# A minibinder for a Nitrospirota nucleotidyltransferase domain

A phenylalanine on a target helix lies within reach of all three helices of the starting minibinder, with aromatic and acidic residues nearby. The target is a polymerase beta nucleotidyltransferase domain-containing protein from an unclassified Nitrospirota bacterium, possibly represented here by just one domain.

Target sequence: MLRTTRRERIKSLAEDFNLDLIILFRMESKGLSCKKNDIDIAVRCNKKECDTHWDRGLVKAMADIFNNSRIALYQINEADPFLLFEIAYDGVPIYEKTQETYAAFQAWALDKFKKAEATLKQAQAMARL

Starting binder, 74 residues: RKETVKIKMEMMYEMLILIKAAKSEDDKKKVVKVFAEIFGLSPSVSFEELAEKVKKYYQSLEDEYEKLEKEEKQ

The predicted pose of the binder on its target:
């Protein structure tokens, strides 16, 4: 299939599932929160009240678009700071709702990562380790 | 790509320091609590399991960094 067709299908999927960001990334180093898969996809939902079947439908739709059933889906709103940093700086955006969405996400993810680092250093200092 | 790997290595190194410094059972519980909070892990994860995952991940980041170093020199 043509790249243009895949792009159009991804946009339609994002609209159907109320996503403002879809990022393809590779977990080359399996970290603390990784799943075995062929394709890692991160998504951000604009709506918080997605039912328990929302992610299964999304995974199925992604598998159809990529012709690959081994999709690991990561919800950006539930991701820890380290995973957010990996998504933001090791990933490739394949959909963003506006021109600035991805850049704003990158800045936000970096801030979350820096705050997590500060928490670790504070824990070291308080524990006198 | 190389820079992001380096940044992740630095944070994982800080985690390794904290793990190696934890000697008492109370210290180990504090480390697990901090990491569970930061990384969304189950509070039931054992300190030993956590330590092993951090060590393995740090080693994999070192390997990736060395690979990227070699690619840069070409």
């Amino acid at each position: 299939m043509l790249r243009t067709t895949r792009r159009e299908r991804i946009k339609s999927l994002a609209e159907d599932f109320n996503l403002d960001l879809i990022i393809l990334f590779r977990m080359e180093s399996k970290g603390l929160s990784c799943k075995k898969n062929d394709i890692d996809i991160a998504v951000r939902c604009n709506k918080k009240e997605c039912d328990t079947h929302w992610d299964r439908g999304l995974v199925k739709a992604m598998a159809d678009i990529f012709n690959n059933s081994r999709i690991a889906l990561y919800q950006i709103n539930e991701a820890d700071p380290f995973l957010l940093f990996e998504i933001a700086y090791d990933g490739v955006p394949i959909y963003e709702k506006t021109q600035e969405t991805y850049a704003a996400f990158q800045a936000w993810a970096l801030d979350k990562f820096k705050k997590a680092e500060a928490t670790l250093k504070q824990a070291q200092a308080m524990a006198r380790l | 790509r190389k820079e992001t790997v380096k940044i992740k290595m630095e944070m994982m190194y800080e985690m390794l320091i904290l793990i190696k410094a934890a000697k008492s059972e109370d210290d180990k519980k504090k480390v697990v609590k901090v990491f569970a909070e930061i990384f969304g892990l189950s509070p039931s994860v054992s300190f030993e399991e956590l330590a092993e995952k951090v060590k393995k991940y740090y080693q994999s980041l070192e390997d990736e960094y060395e690979k990227l170093e070699k690619e840069e020199k070409q």

All structures and effects described here are computed, not measured. Each variant is built on the incumbent, the best design so far, and replaces it only by improving on it. Mutations are always in the binder, and the residues they contact belong to the target.

## Lysine 8 to serine

Q: What does mutating lysine 8 to serine, in helix 1, do to the starting design?

A: It gives a far poorer predicted binder, with no reliable placement on the target. Lys8 lies against Phe82 and Phe85 and forms a salt bridge with Asp90. Serine has neither the reach nor the charge, which this version of the interface apparently needs.

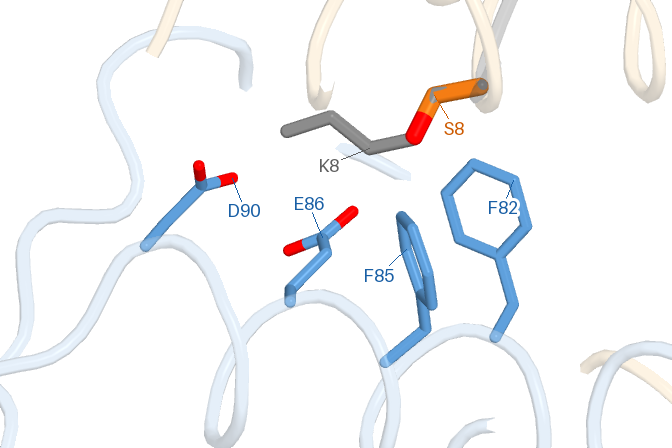
Lysine 8 to serine, overlaid on the earlier pose near Phe82, Phe85 and Asp90, with the old side chain gray, the new one orange and target residues blue. Dashes in these pictures mark polar contacts in a single prediction; the description keeps to bonds found in a majority of the models.

## Arginine 1 to glycine, threonine 4 to histidine, phenylalanine 39 to methionine, lysine 53 to isoleucine

Q: How do these four mutations fare together?

A: The variant is a much poorer predicted binder, and its pose is uncertain. In the incumbent, Arg1 touches Glu28, Thr4 meets Phe85 and Tyr89 and hydrogen-bonds to Asp90, and Phe39 rests against Leu32, Asp80 and Phe82. Lys53 only grazes Leu32. No single mutation can be blamed.

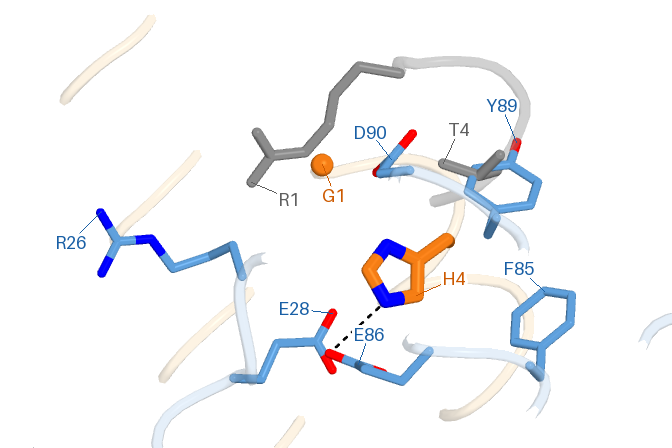
Threonine 4 to histidine and arginine 1 to glycine, near Glu28, Phe85, Tyr89 and Asp90.

## Methionine 11 to leucine, glutamate 14 to tryptophan, isoleucine 17 to glutamine, isoleucine 38 to leucine

Q: What follows from this set, spread over helices 1 and 2?

A: A far poorer predicted binder results, without a dependable pose. Met11 nestles among Phe82, Phe113, Ala116, Glu117 and Leu120, while Ile38 meets Thr119 and Leu120. Glu14 hydrogen-bonds to Gln124, which Ile17 just brushes. Altered shape or added bulk could spoil the fit, but the effects are inseparable.

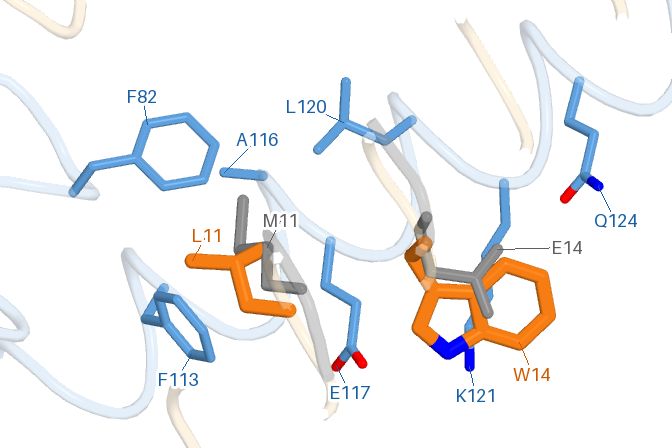
Methionine 11 to leucine and glutamate 14 to tryptophan, near Phe82, Phe113, Leu120 and Gln124.

## Threonine 4 to asparagine

Q: What happens on mutating threonine 4 to asparagine?

A: Predicted binding is about the same, so the incumbent stays. Asn4 keeps the Phe85 contact, gives up threonine's packing against Tyr89 and hydrogen bond to Asp90, and bonds to the Tyr89 backbone instead. One polar link seems to substitute for another.

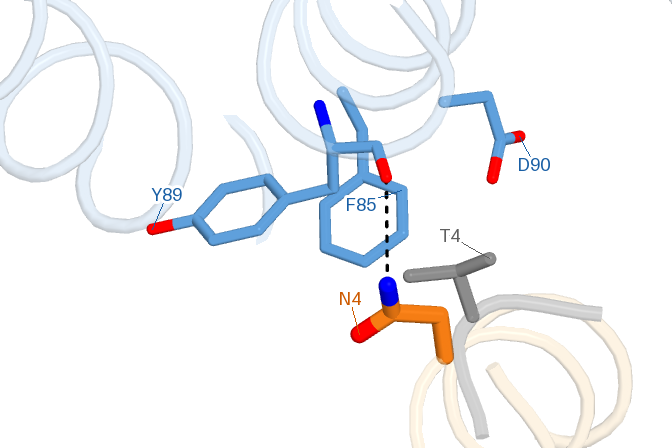
Threonine 4 to asparagine beside Phe85, Tyr89 and Asp90.

## Isoleucine 38 to tyrosine

Q: How does isoleucine 38 to tyrosine, in helix 2, compare?

A: This is a much poorer predicted binder, with no convincing complex. Ile38 fits against Thr119 and Leu120, where a long, rigid aromatic side chain probably lacks room.

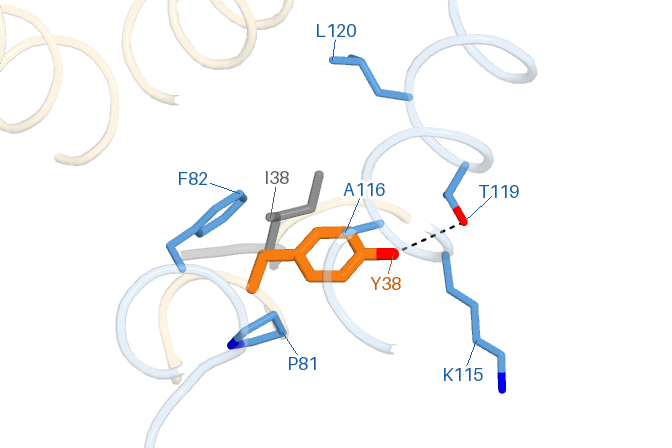
Isoleucine 38 to tyrosine near Phe82, Ala116, Thr119 and Leu120.

## Glutamate 14 to aspartate

Q: What comes of shortening glutamate 14 to aspartate?

A: The variant is an equivalent predicted binder and is not kept. Asp14 loses the Lys121 contact and one hydrogen bond to Gln124, retains the backbone-mediated bond, and lies against Leu120 and Gln124. Binder Ile38 also reaches Ala116. These gains may offset the losses and the like charge of nearby Glu117.

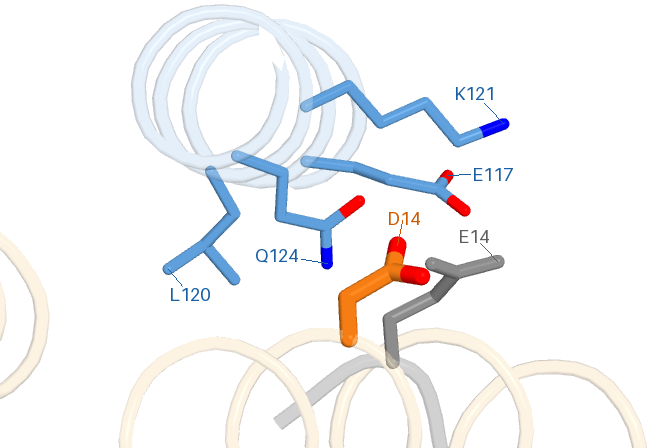
Glutamate 14 to aspartate among Glu117, Leu120, Lys121 and Gln124.

## Threonine 4 to asparagine, isoleucine 7 to arginine, methionine 12 to leucine, glutamate 64 to arginine

Q: What do these mutations in helices 1 and 3 do together?

A: They make a better predicted binder, which becomes the incumbent with all four carried forward. Arg7 keeps isoleucine's Phe113 contact, leaves Phe85 and forms a salt bridge with Glu117. Arg64 exchanges a hydrogen bond to Ser29 for salt bridges with Glu28, Glu86 and Asp90. Leu12 still meets Phe82, and Asn4 retains only Phe85.

The pose shifts, bringing binder Lys8 against Phe113 and costing some contacts with Ser29, Leu32 and Gln124. Better charge matching on an acidic surface is a plausible explanation, though no mutation is isolated here.

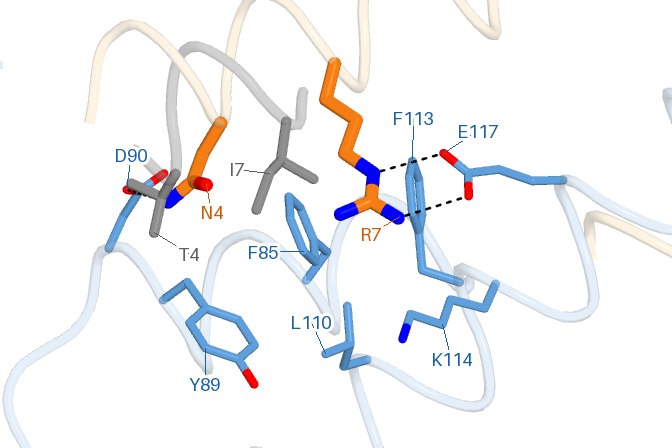
Isoleucine 7 to arginine and threonine 4 to asparagine, near Phe85, Tyr89, Phe113 and Glu117.

## Isoleucine 38 to tryptophan

Q: What is the effect of isoleucine 38 to tryptophan?

A: The predicted binder is far poorer, and cannot be placed reliably. Like tyrosine, tryptophan is much bulkier than isoleucine, suggesting that space against Thr119 and Leu120 is limited.

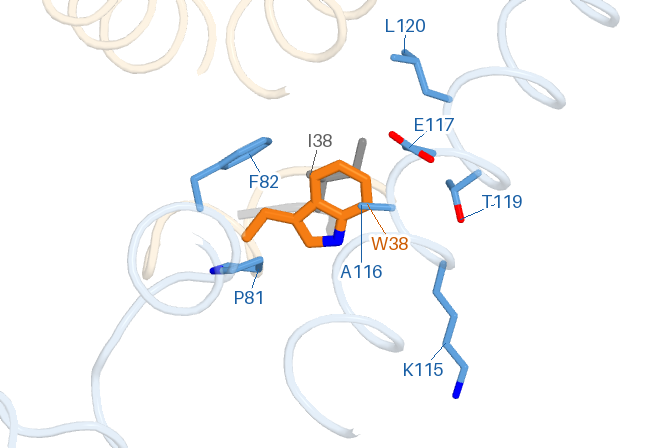
Isoleucine 38 to tryptophan near Phe82, Ala116, Thr119 and Leu120.

## Arginine 7 to aspartate, lysine 8 to valine, methionine 11 to glutamine, arginine 64 to tyrosine

Q: How does this combination compare with the incumbent?

A: It is a much poorer predicted binder, lacking a trustworthy pose. It removes the positive charges paired with Glu117, Asp90, Glu86 and Glu28, and puts a polar amide in Met11's largely hydrophobic seat. Any of these could contribute.

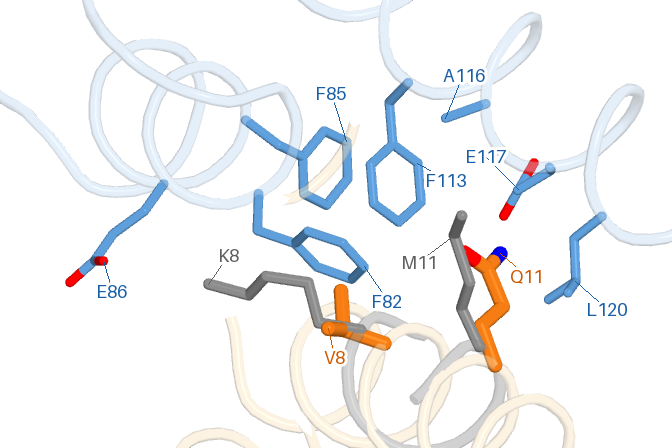
Methionine 11 to glutamine and lysine 8 to valine, overlaid on the earlier pose near Phe82, Phe85, Phe113 and Leu120.

## Arginine 1 to lysine, arginine 7 to tryptophan, leucine 18 to phenylalanine, phenylalanine 39 to methionine

Q: Where do these four mutations leave the design?

A: They leave a far poorer predicted binder whose position is unresolved. Lysine could preserve Arg1's salt bridge with Glu28, but tryptophan cannot replace Arg7's with Glu117. The side chains meeting Gln124 (Leu18) and Asp80 and Phe82 (Phe39) also change shape, so the cause stays open.

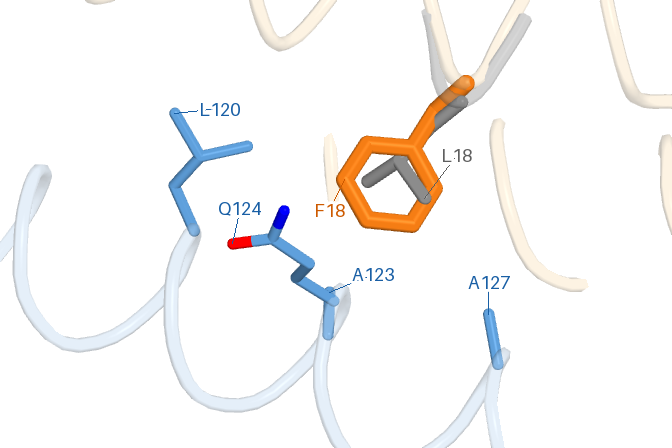
Leucine 18 to phenylalanine near Leu120, Ala123, Gln124 and Ala127.

## Lysine 67 to arginine

Q: What does lysine 67 to arginine, in helix 3, do?

A: Predicted binding hardly moves, and the incumbent stands. Lysine skims Leu32 and arginine skims Ser29, as fits a charge-preserving swap at the edge of the interface.

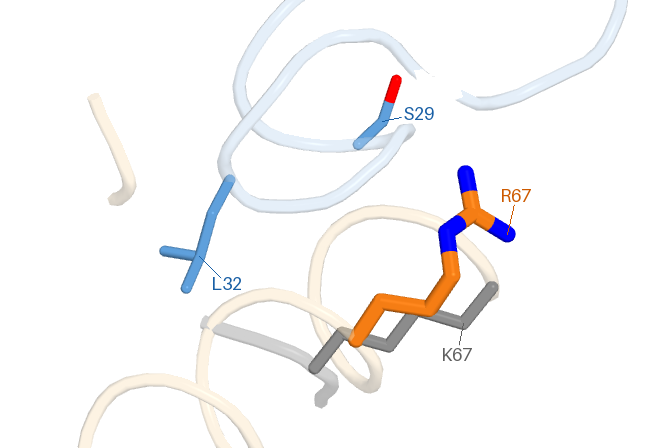
Lysine 67 to arginine near Ser29 and Leu32.

## Arginine 1 to tyrosine, methionine 15 to valine, tyrosine 57 to glutamate, arginine 64 to lysine

Q: What results when these mutations are combined?

A: The result is a much poorer predicted binder with no settled pose. Tyrosine cannot keep Arg1's salt bridge to Glu28, valine shortens Met15's reach toward Phe82 and Leu120, and glutamate replaces a ring touching Phe82 with negative charge near acidic residues. Lys64 stays positive. Individual effects remain unknown.

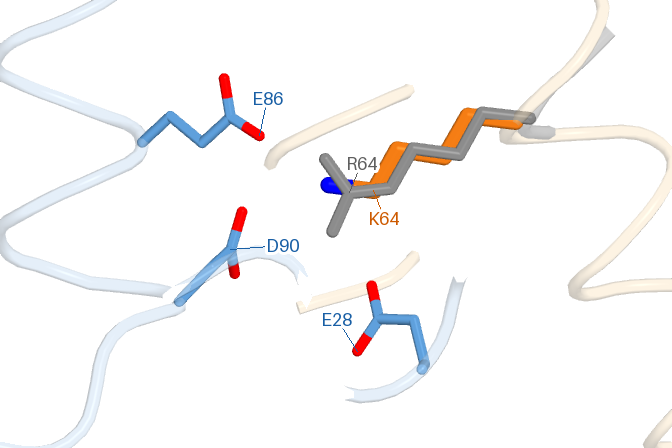
Arginine 64 to lysine, overlaid on the earlier pose beside Glu28, Glu86 and Asp90.

## Valine 34 to glutamate

Q: How does valine 34 to glutamate, in helix 2, turn out?

A: It yields a far poorer predicted binder, with no credible docking. Val34 makes a small nonpolar contact with Ala123. A longer, charged side chain may be costly to bury there, although so modest a contact does not fully explain the drop.

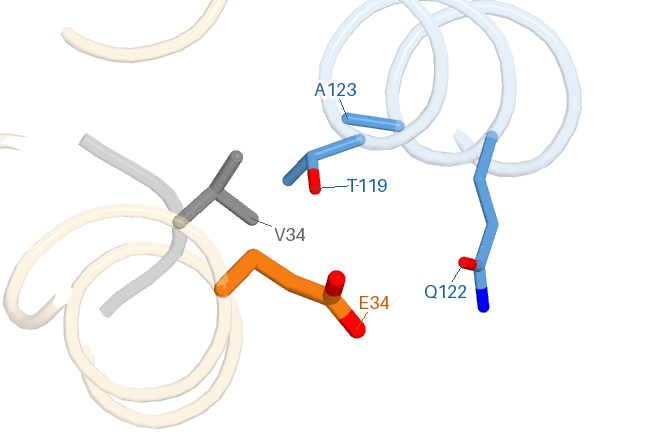
Valine 34 to glutamate beside Thr119, Gln122 and Ala123.

## Leucine 18 to valine, phenylalanine 35 to arginine, phenylalanine 39 to leucine, arginine 64 to glutamine

Q: What is the joint effect of these mutations across all three helices?

A: Together they give a much poorer predicted binder of uncertain pose. The side chains meeting Gln124 (Leu18) and Phe82 (Phe39) shrink, a charge replaces the Phe35 ring against Leu120, and position 64 can no longer form salt bridges. The blame cannot be divided.

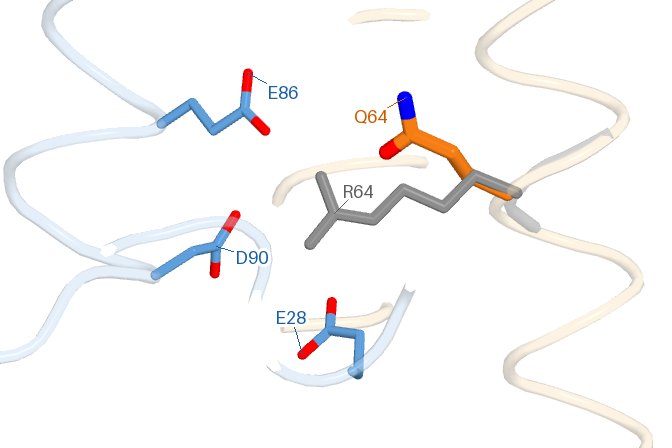
Arginine 64 to glutamine, overlaid on the earlier pose beside Glu28, Glu86 and Asp90.

## Glutamate 14 to tyrosine

Q: What follows from mutating glutamate 14 to tyrosine?

A: A far poorer predicted binder emerges, with no reliable complex. Glu14 hydrogen-bonds to Gln124. Since aspartate is tolerated in the starting design, this position may need a compact or acidic side chain and suit a bulky ring badly.

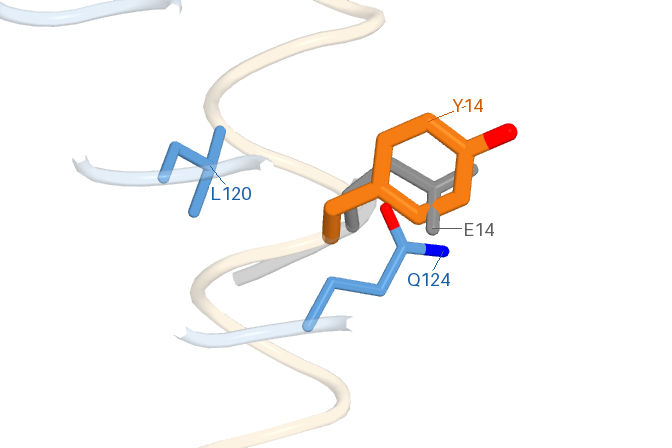
Glutamate 14 to tyrosine near Leu120 and Gln124.

## Arginine 64 to isoleucine

Q: How does the design respond to arginine 64 to isoleucine?

A: It is a comparable predicted binder, so Arg64 stays. The salt bridges to Glu28, Glu86 and Asp90 give way to packing against Glu28 and Ser29. Binder Asn4 gains Tyr89, and binder Lys8 switches from Asp90 to Glu86. Arg64's bridges thus appear replaceable in this setting.

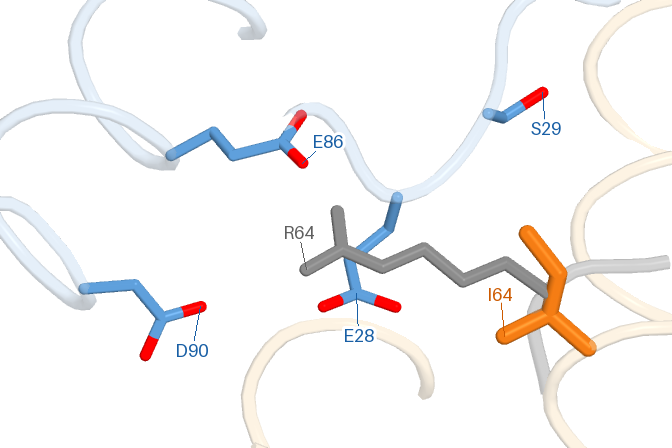
Arginine 64 to isoleucine near Glu28, Ser29, Glu86 and Asp90.

## Phenylalanine 35 to arginine

Q: What does phenylalanine 35 to arginine do alone?

A: Alone it makes a much poorer predicted binder, without a clear pose. Phe35 covers Leu120, a nonpolar partner that offers arginine's charge nothing, and the ring may also support the binder's own core. This mutation could suffice to explain the earlier combination containing it.

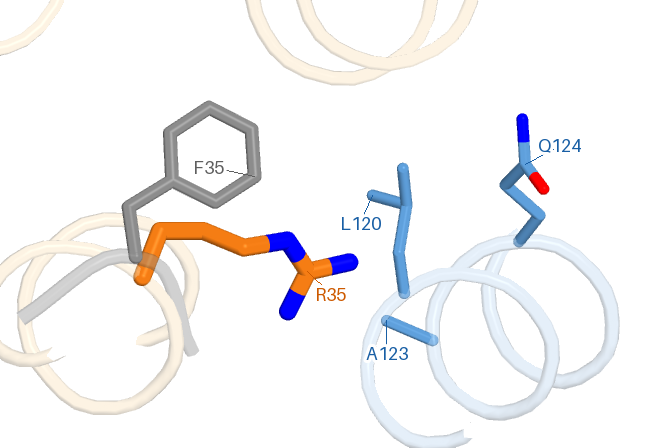
Phenylalanine 35 to arginine, overlaid on the earlier pose near Leu120, Ala123 and Gln124.

## Lysine 8 to serine

Q: What does lysine 8 to serine do to the current incumbent?

A: Here it gives a better predicted binder and is carried forward. Ser8 loses the Asp90 salt bridge and only brushes Phe82, Phe85, Tyr89 and Phe113. However, binder Asn4 and Val5 now meet Tyr89, and binder Arg7 meets Phe85.

The same mutation is strongly unfavorable in the starting design. Perhaps, with the shifted pose and Arg7 and Arg64 supplying positive charge, lysine becomes dispensable and a small residue lets helix 1 settle closer.

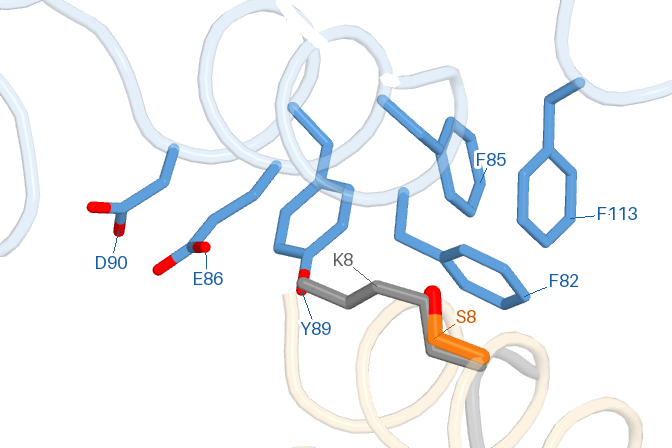
Lysine 8 to serine among Phe82, Phe85, Tyr89, Asp90 and Phe113.

## Tyrosine 57 to arginine

Q: What happens with tyrosine 57 to arginine, in helix 3?

A: The variant is a better predicted binder and takes over as incumbent. Tyr57 touches Phe82 and hydrogen-bonds to the backbone of Phe82 and Leu83. Arg57 instead lies along Asp80, Phe82 and Leu83 and forms a salt bridge with Asp80.

Binder Ile38 gains Phe82 and Ala116, and binder Ser60 hydrogen-bonds to Arg26. These gains seem to outweigh Arg57's like charge near Arg26 and the loss of binder Arg7's contact with Phe85 and Val34's with Ala123.

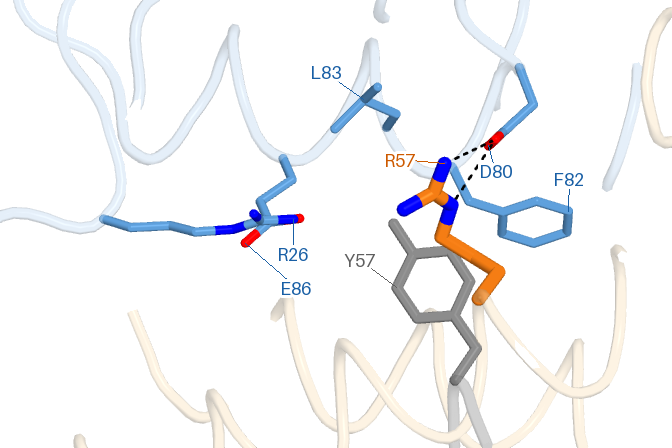
Tyrosine 57 to arginine near Arg26, Asp80, Phe82 and Leu83.

## What this target wants

This last incumbent is the best design overall, a far better predicted binder than the start, with a confidently modelled interface. It carries Asn4, Arg7, Ser8, Leu12, Arg57 and Arg64.

Final sequence: RKENVKRSMEMLYEMLILIKAAKSEDDKKKVVKVFAEIFGLSPSVSFEELAEKVKKRYQSLEDRYEKLEKEEKQ

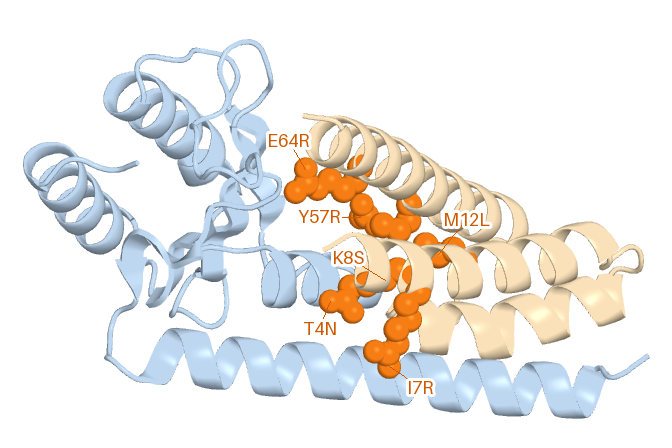
The final complex, with the target pale blue, the binder pale orange and side chains differing from the start as orange spheres.

The predictions favor a hydrophobic center, with binder Met11, Leu12, Met15, Phe35, Ile38 and Phe39 covering the target surface around Phe82 and Leu120. Position 38 does best with a medium aliphatic side chain rather than a large aromatic, and positions 34 and 35 should stay uncharged. Support for Met11, Met15 and Phe39 is less direct, since none is mutated alone.

Around that center, the predictions favor positive charge facing target acids: binder Arg57 at Asp80, Arg7 at Glu117 and Arg64 at Asp90. Only Arg57's benefit is isolated, and position 64 tolerates isoleucine while Lys8 is present. Binder position 14, facing target Gln124, suits glutamate or aspartate rather than a bulky ring. Near target Phe85 and Tyr89, they favor a small polar residue at binder position 4 and serine at position 8, the latter only once the surrounding interface can do without lysine.